User: The target is small ribosomal subunit protein uS8.

Target sequence: MNLSDPVANMLTSIRNANMRGYKTVIFPYSVFKWQICKKLVGNNFLSQCWYDDKNRNIKVDIKYANQNSRIHQIKKISKPSQHIHWQVAELKKNCRGRGFYFISTPFGLLTHREALAKNQGGKIIFFIS

Starting binder sequence: DEELVEELEKILEKLGKVDRDFFKNMSRDLLELIEDYREKKTLRSYLRIVKKGNYYLTDPQQEEEAPPEVEKLLEEMLKVVEEMQKKYEEEASQ

Folding the sequences together gives this model.
Amino acid sequence: MNLSDPVANMLTSIRNANMRGYKTVIFPYSVFKWQICKKLVGNNFLSQCWYDDKNRNIKVDIKYANQNSRIHQIKKISKPSQHIHWQVAELKKNCRGRGFYFISTPFGLLTHREALAKNQGGKIIFFIS
Amino acid sequence: DEELVEELEKILEKLGKVDRDFFKNMSRDLLELIEDYREKKTLRSYLRIVKKGNYYLTDPQQEEEAPPEVEKLLEEMLKVVEEMQKKYEEEASQ
């Protein structure tokens, strides 16, 4: 029996579209996916996102500059079978270099930099660079 | 503010009727925190509602495909929790 992971499915769709150079990706709506998409727009990985209420889909546009997107890697970190939690000390140790870790915290979905600014650890959802 | 708390309570009562443990636990936990807030009326008890709401709204387990009507309730919950958090931050900044 396979465990469902709709966020991993969304991230795979974005990764595949990015590799093929497609502009728009469409996937089923959920509140969590929508929160992720808004964060990706705010961090310039996506140029925009829309909710298609009629079909209950999210539509996103990948941001391209100079014929290339800003997306080099997308990796789901926590899986249904294995949840990864980092405290502040682990965030400081593990979140070095380029890219963004996205973290579920008591203050919502945050990047690692936002989480550190609030002195909060949490569940590591995914990485994108 | 009591208007936002009342709105959240109505949403949680509907979510608590969904036949999945995740939503039943969410509803129970948050309704208990709302009751505590109504008794104490402190900024701290209000913040606990916001924090627990964010925990459940960003929990991958809520990600299992839910019926459209449940997803609409979660949309409403997200909006209310975000507004509650904004009001908390305004009060805390004074």

Reply: All structures and changes in binding described here come from computation, not measurement.

User: What happens with glutamate in place of the binder's Leu74?

Reply: Affinity is expected to stay about the same, so the starting design remains the parent. Leu74, in the binder's fourth helix, rests against target Val31, and glutamate keeps that contact, presumably through the nonpolar part of its side chain.

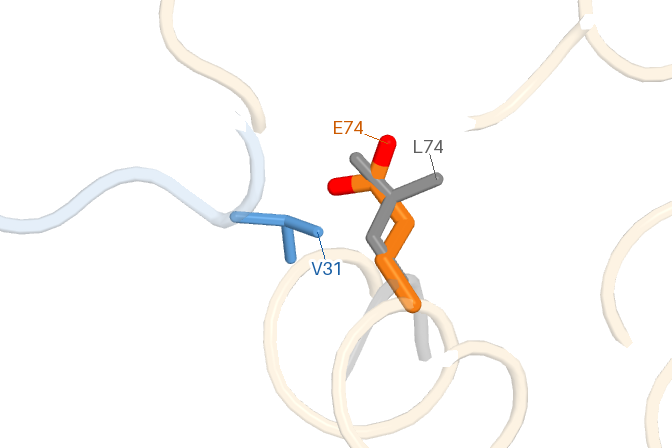
Glutamate in place of Leu74 near target Val31, with the old side chain gray, the new one orange and target residues blue. Throughout, dashed lines are the polar contacts of just the one model drawn; the discussion ignores those that don't recur across predictions.

User: And tyrosine in place of Asn54?

Reply: This mutation is expected to reduce affinity and is dropped. From the binder's third helix, Asn54 hydrogen-bonds to the backbone of target Pro106 and fits against the loop from Pro106 to Gly108. The mutant has no reliable placement on the target, perhaps because a bulky ring cannot reproduce the small amide's fit.

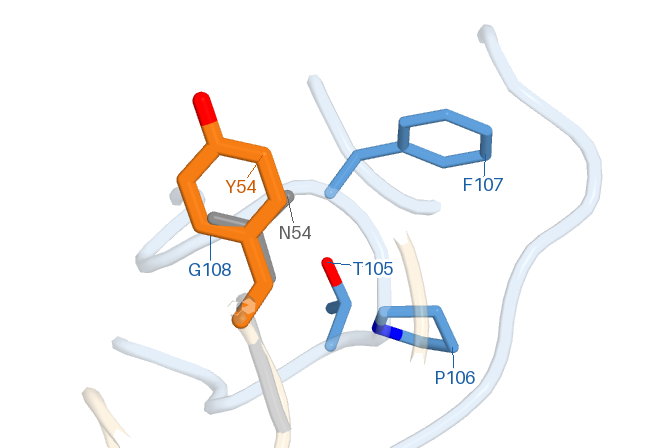
Tyrosine in place of Asn54, beside target Thr105 through Gly108.

User: What about phenylalanine in place of Leu57, leucine in place of Pro60 and glutamine in place of Lys72?

Reply: Together they are expected to reduce affinity greatly, and the parent stays. In the parent, the backbone of Leu57 in the third helix hydrogen-bonds to target Gln35, the loop residue Pro60 touches target Phe32 and Ile125, and Lys72 in the fourth helix pairs with target Asp53. The mutant's position is uncertain, and no single mutation can be blamed.

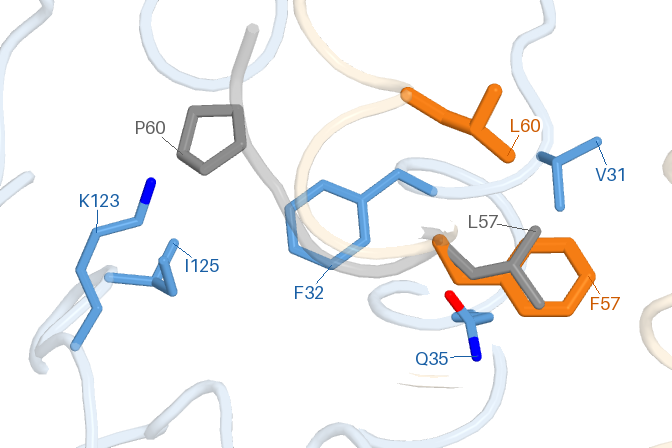
Phenylalanine in place of Leu57 and leucine in place of Pro60, near target Phe32, Gln35 and Ile125.

User: How does arginine in place of Gln61 fare?

Reply: Little change in affinity is expected, and it is not kept. Gln61, in the binder loop between the third and fourth helices, only grazes target His83, and arginine finds no lasting partner.

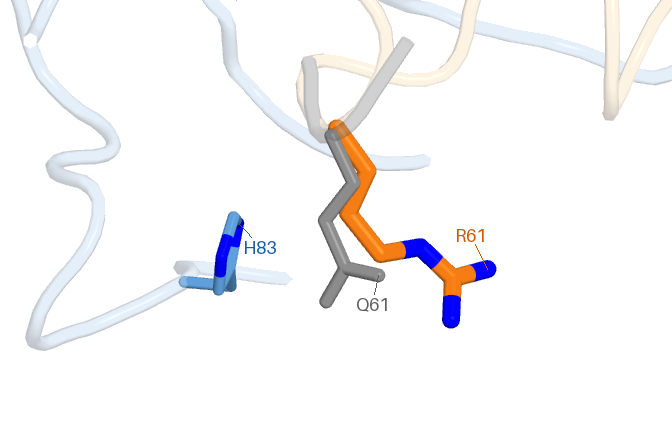
Arginine in place of Gln61, with target His83.

User: What does tyrosine in place of Glu75 do?

Reply: It is expected to enhance affinity, and this mutant becomes the parent. Glu75, in the fourth helix, lies against target Tyr29, whereas tyrosine brushes target Tyr29, Val31 and Trp34. A ring may suit this largely nonpolar patch better than a charge, though these light contacts hardly explain the gain alone. Binder Leu47 also comes to rest on target Phe107, and binder Glu71 on target Tyr29.

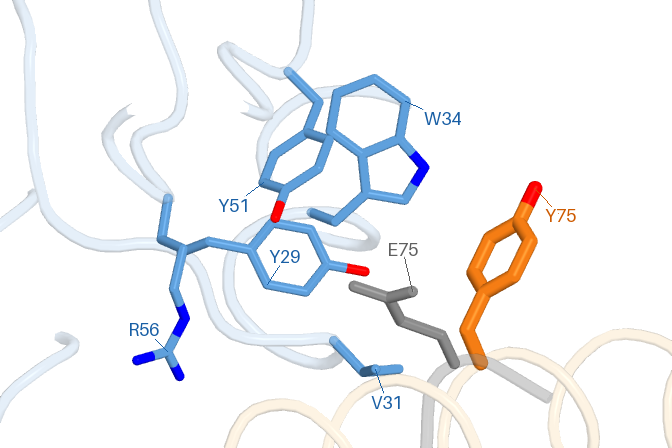
Tyrosine in place of Glu75, near target Tyr29, Val31 and Trp34.

User: And arginine in place of Glu71?

Reply: The mutant is expected to reduce affinity and is set aside. Glu71, also in the fourth helix, contacts target Tyr29 and Ser30. Arginine keeps the Tyr29 contact but brings a positive charge close to target Arg56, so repulsion is a likely cause.

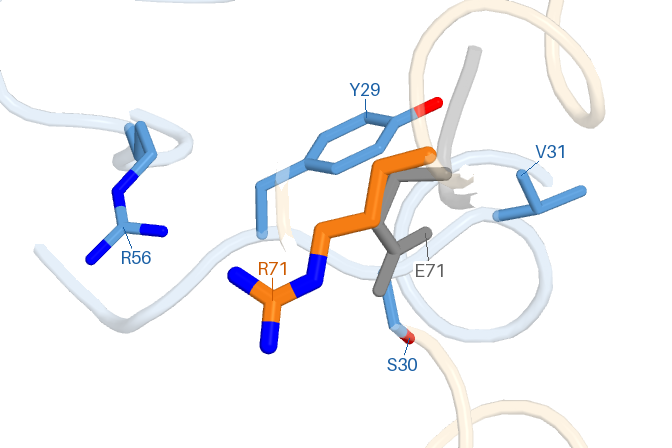
Arginine in place of Glu71, near target Tyr29, Ser30 and Arg56.

User: What about aspartate in place of Asn54?

Reply: A large reduction in affinity is expected, so asparagine stays. No dependable complex emerges. Aspartate is nearly the same size but cannot donate a hydrogen bond to the backbone carbonyl of target Pro106. Taken with the tyrosine result, this suggests the site needs a compact, neutral donor.

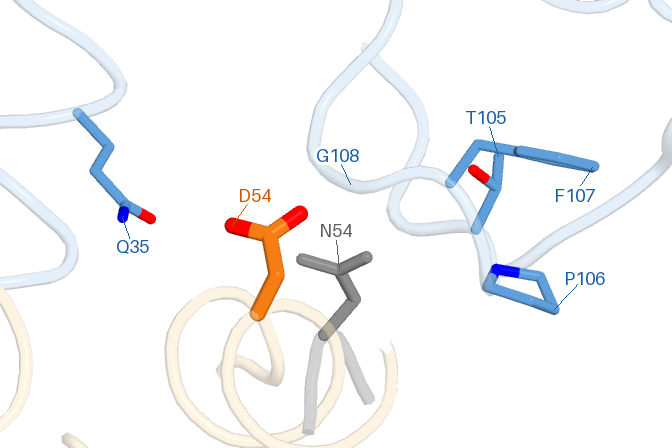
Aspartate in place of Asn54, near target Pro106, Phe107 and Gly108.

User: And glutamate in place of Thr58?

Reply: This is expected to reduce affinity sharply and is not adopted. Thr58, at the end of the third helix, sits among target Phe32, Ser104, Gly108 and Leu109, hydrogen-bonding to Ser104 through both side chain and backbone. The mutant finds no convincing position, plausibly because burying a charge in this mostly nonpolar pocket is costly.

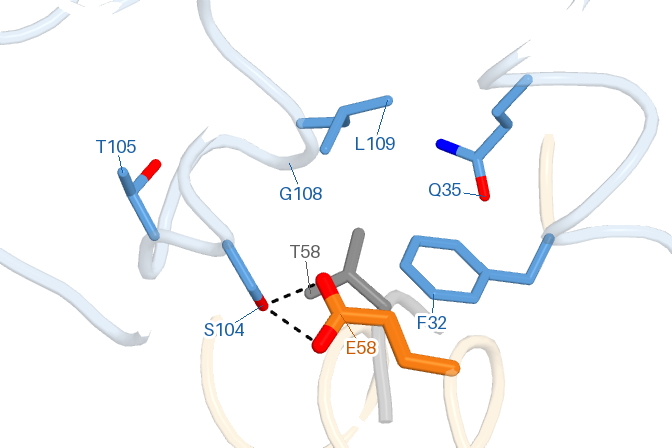
Glutamate in place of Thr58, among target Phe32, Ser104, Gly108 and Leu109.

User: What about histidine in place of Lys51, tyrosine in place of Leu57 and isoleucine in place of Pro60?

Reply: The combination is expected to reduce affinity greatly, leaving the parent unchanged. There, Lys51 in the third helix lies on target Pro106 and Phe107, Leu57 bonds to target Gln35, and Pro60 touches target Phe32 and Lys123. The mutant cannot be placed with confidence. Crowding at position 57 or losing proline's rigidity could contribute, but the effects are inseparable.

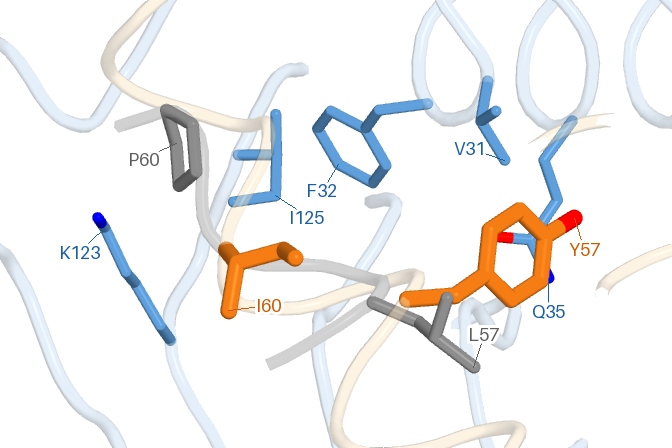
Tyrosine in place of Leu57 and isoleucine in place of Pro60, near target Phe32, Gln35 and Lys123.

User: And tyrosine in place of Leu47, glutamine in place of Leu57 and phenylalanine in place of Leu74?

Reply: Here a steep reduction in affinity is expected, and none is kept. These leucines meet target Phe107, Gln35 and Val31, respectively. Without a trustworthy model of the mutant complex, it is unclear which replacement matters.

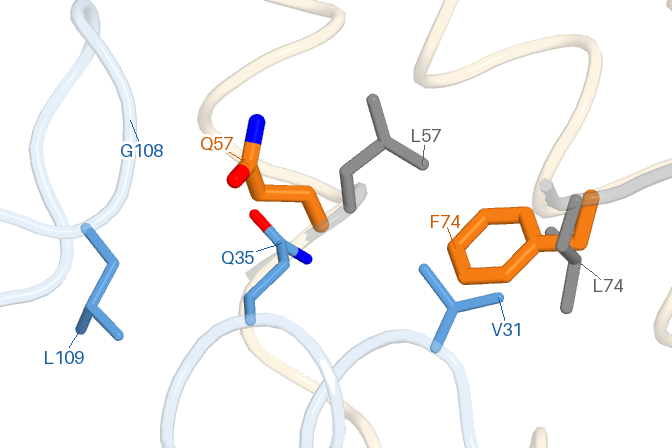
Glutamine in place of Leu57 and phenylalanine in place of Leu74, overlaid on the parent's pose near target Val31 and Gln35.

User: What about glutamine in place of Leu57, threonine in place of Glu63 and phenylalanine in place of Leu74?

Reply: This set is also expected to reduce affinity greatly and is discarded. The parent's Glu63, in the loop, rests on target Pro6, Val7 and Phe32, and the mutant's placement is again uncertain. The mutations at 57 and 74 are shared with the previous mutant, which makes them suspects without isolating either.

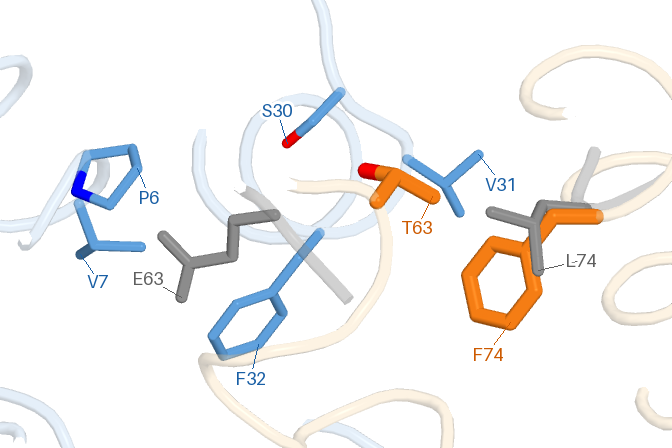
Threonine in place of Glu63 and phenylalanine in place of Leu74, overlaid on the parent's pose near target Pro6, Val7, Val31 and Phe32.

User: How does leucine in place of Thr58 fare?

Reply: Leucine is expected to enhance affinity, giving a new parent. It gives up threonine's hydrogen bonds to target Ser104 but still contacts that residue and target Phe32, Gly108 and Leu109. Filling the pocket with a nonpolar side chain appears to be worth more than those bonds.

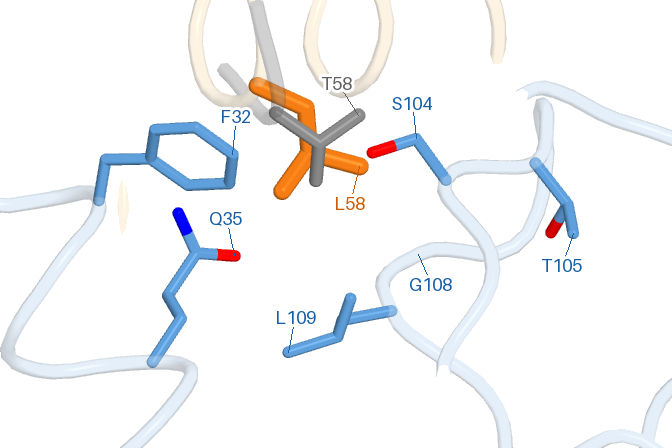
Leucine in place of Thr58, among target Phe32, Ser104, Gly108 and Leu109.

User: And threonine in place of Tyr55, glutamate in place of Gln61 and methionine in place of Gln62?

Reply: These are expected to enhance affinity greatly, and all three are carried forward. In the loop, Gln62 only skims target Phe32, whereas methionine lies against target Val31 and its backbone hydrogen-bonds to target Ser30 and the Phe32 backbone. Thr55, in the third helix, just reaches target Pro106, where tyrosine had no steady contact, and position 61 has no partner before or after. The contacts point to Met62 settling the loop, though its share is not isolated.

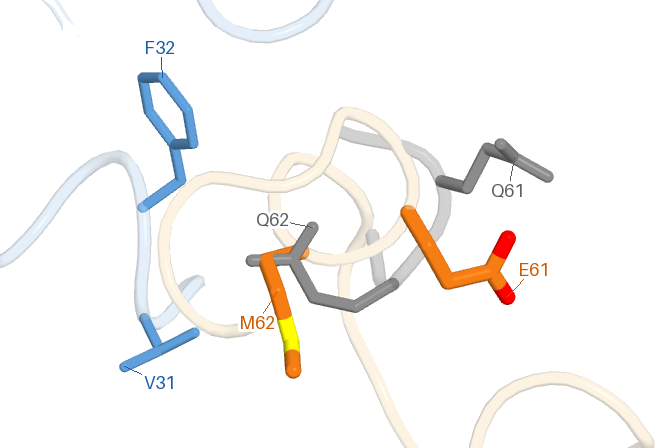
Methionine in place of Gln62 and glutamate in place of Gln61, with target Val31 and Phe32.

User: What about phenylalanine in place of Leu58?

Reply: It is expected to reduce affinity greatly, so leucine stays. The ring touches most of the same pocket, and its backbone bonds to target Ser104. However, binder Leu57 loses its bond to target Gln35, and binder Met62 loses its hold on target Ser30 and Val31. The ring is probably too large and displaces its neighbours.

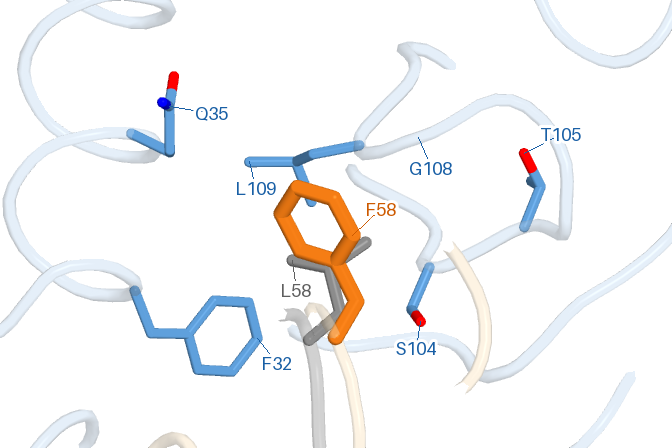
Phenylalanine in place of Leu58, near target Phe32, Gln35, Gly108 and Leu109.

User: And threonine in place of Met77?

Reply: Affinity is expected to be essentially unchanged, and the parent stands. Neither side chain at this fourth-helix position makes lasting contact with the target.

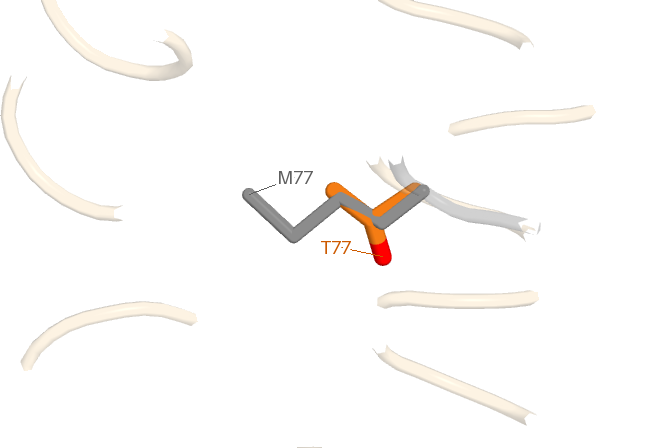
Threonine in place of Met77, with no target residue near enough to draw.

User: What about methionine in place of Lys51, phenylalanine in place of Leu58 and tyrosine in place of Glu64?

Reply: A large reduction in affinity is expected, and the mutant is dropped. Met51 keeps lysine's contacts with target Pro106 and Phe107, while Tyr64 in the loop loses glutamate's faint ones with target Pro6 and Ser30. Binder Leu57 and Met62 lose the same contacts as with phenylalanine alone, so position 58 could account for the result.

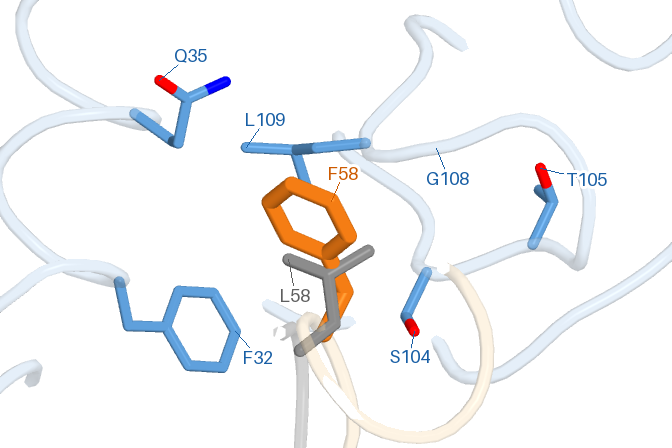
Phenylalanine in place of Leu58 in this combined mutant, near target Gln35, Ser104, Gly108 and Leu109.

User: How about lysine in place of Pro68?

Reply: No real shift in affinity is expected, so proline remains. Both residues, early in the fourth helix, lie against target Arg56. Binder Glu71 gains a hydrogen bond to target Tyr51, without evident benefit.

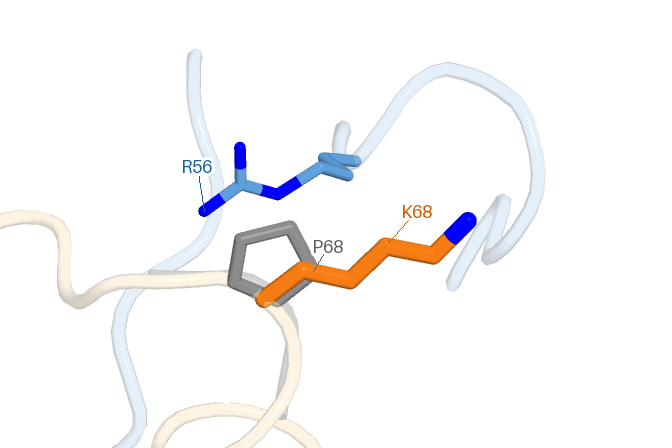
Lysine in place of Pro68, beside target Arg56.

User: And tyrosine in place of Met62?

Reply: This mutation is expected to reduce affinity greatly and is not kept. Tyrosine only grazes target Val31 and Phe32, and methionine's backbone hydrogen bonds disappear. Binder Glu71 also loses its salt bridge to target Arg56. A slender, flexible, nonpolar side chain seems to let the loop lie closer than a ring does.

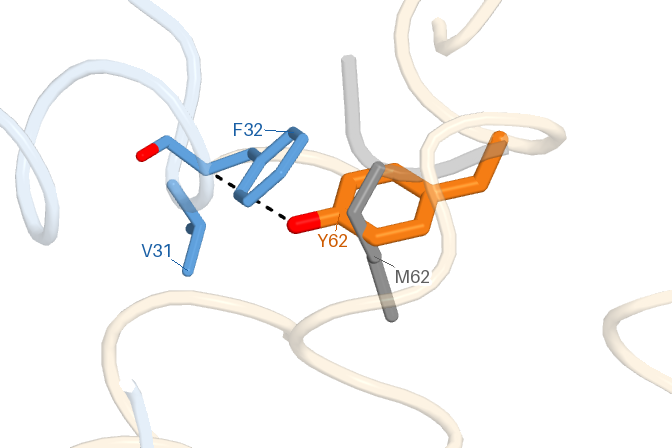
Tyrosine in place of Met62, with target Val31 and Phe32.

User: What about tyrosine in place of Glu63?

Reply: It is expected to reduce affinity, so glutamate stays. Locally the change looks favorable: tyrosine keeps the contacts with target Pro6, Val7, Ser30 and Phe32, removes a like charge near target Asp5 and hydrogen-bonds to target Lys123. But binder Leu58 loses contact with target Gln35, and binder Leu74 with target Val31, which may outweigh those gains.

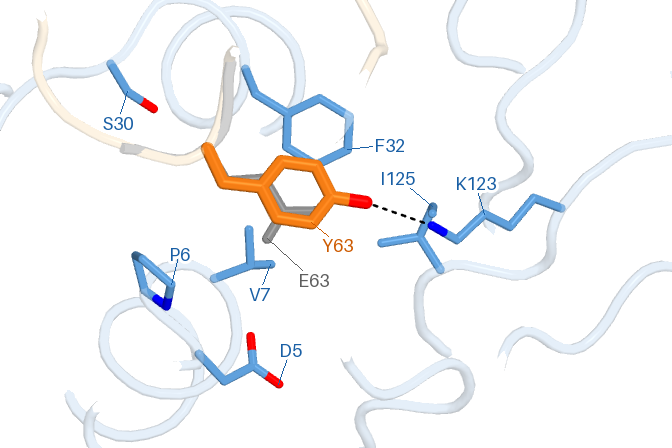
Tyrosine in place of Glu63, near target Asp5, Pro6, Val7, Phe32 and Lys123.

User: Which design is best overall?

Reply: It is the current parent, carrying Thr55, Leu58, Glu61, Met62 and Tyr75. Its interface is modelled with confidence, and these mutations together are expected to enhance affinity greatly over the start.

Final binder sequence: DEELVEELEKILEKLGKVDRDFFKNMSRDLLELIEDYREKKTLRSYLRIVKKGNTYLLDPEMEEEAPPEVEKLLYEMLKVVEEMQKKYEEEASQ

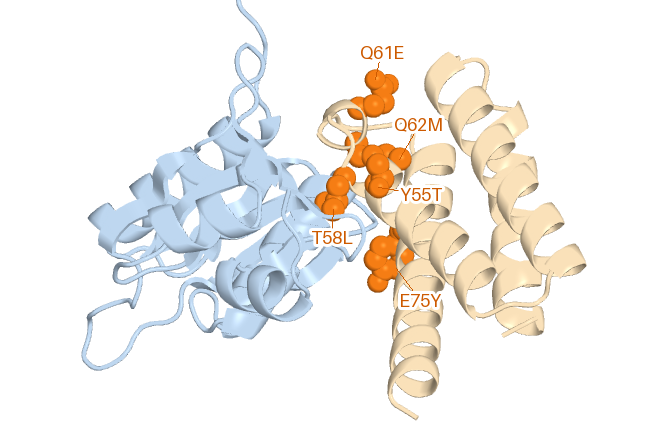
The whole final complex, with the target pale blue, the binder pale orange and side chains that differ from the start as orange spheres.

User: What does this target want from a binder?

Reply: The predictions favor a medium-sized nonpolar side chain at binder position 58, such as leucine, in the pocket by target Phe32 and Leu109. They favor asparagine at 54, bonding to the backbone of target Pro106, and methionine at 62, holding the binder's loop against target Ser30 through Phe32. In the fourth helix, they favor tyrosine at 75, which ends up against target Trp34, and glutamate at 71, opposite target Arg56.

Binder Leu47 and Lys51 cover target Phe107, and binder Leu74 and Leu78 cover target Val31. Binder Glu82 and Glu89 form salt bridges with target Lys38 and Lys118, although their importance is untested. Binder positions 61, 68, 74 and 77 tolerate the single mutations tried.

The predictions argue against tyrosine or aspartate at 54, glutamate or phenylalanine at 58, tyrosine at 62 or 63, and a positive charge at 71. They also suggest leaving Leu57 and Pro60 alone, with less certainty, since those change only alongside other mutations.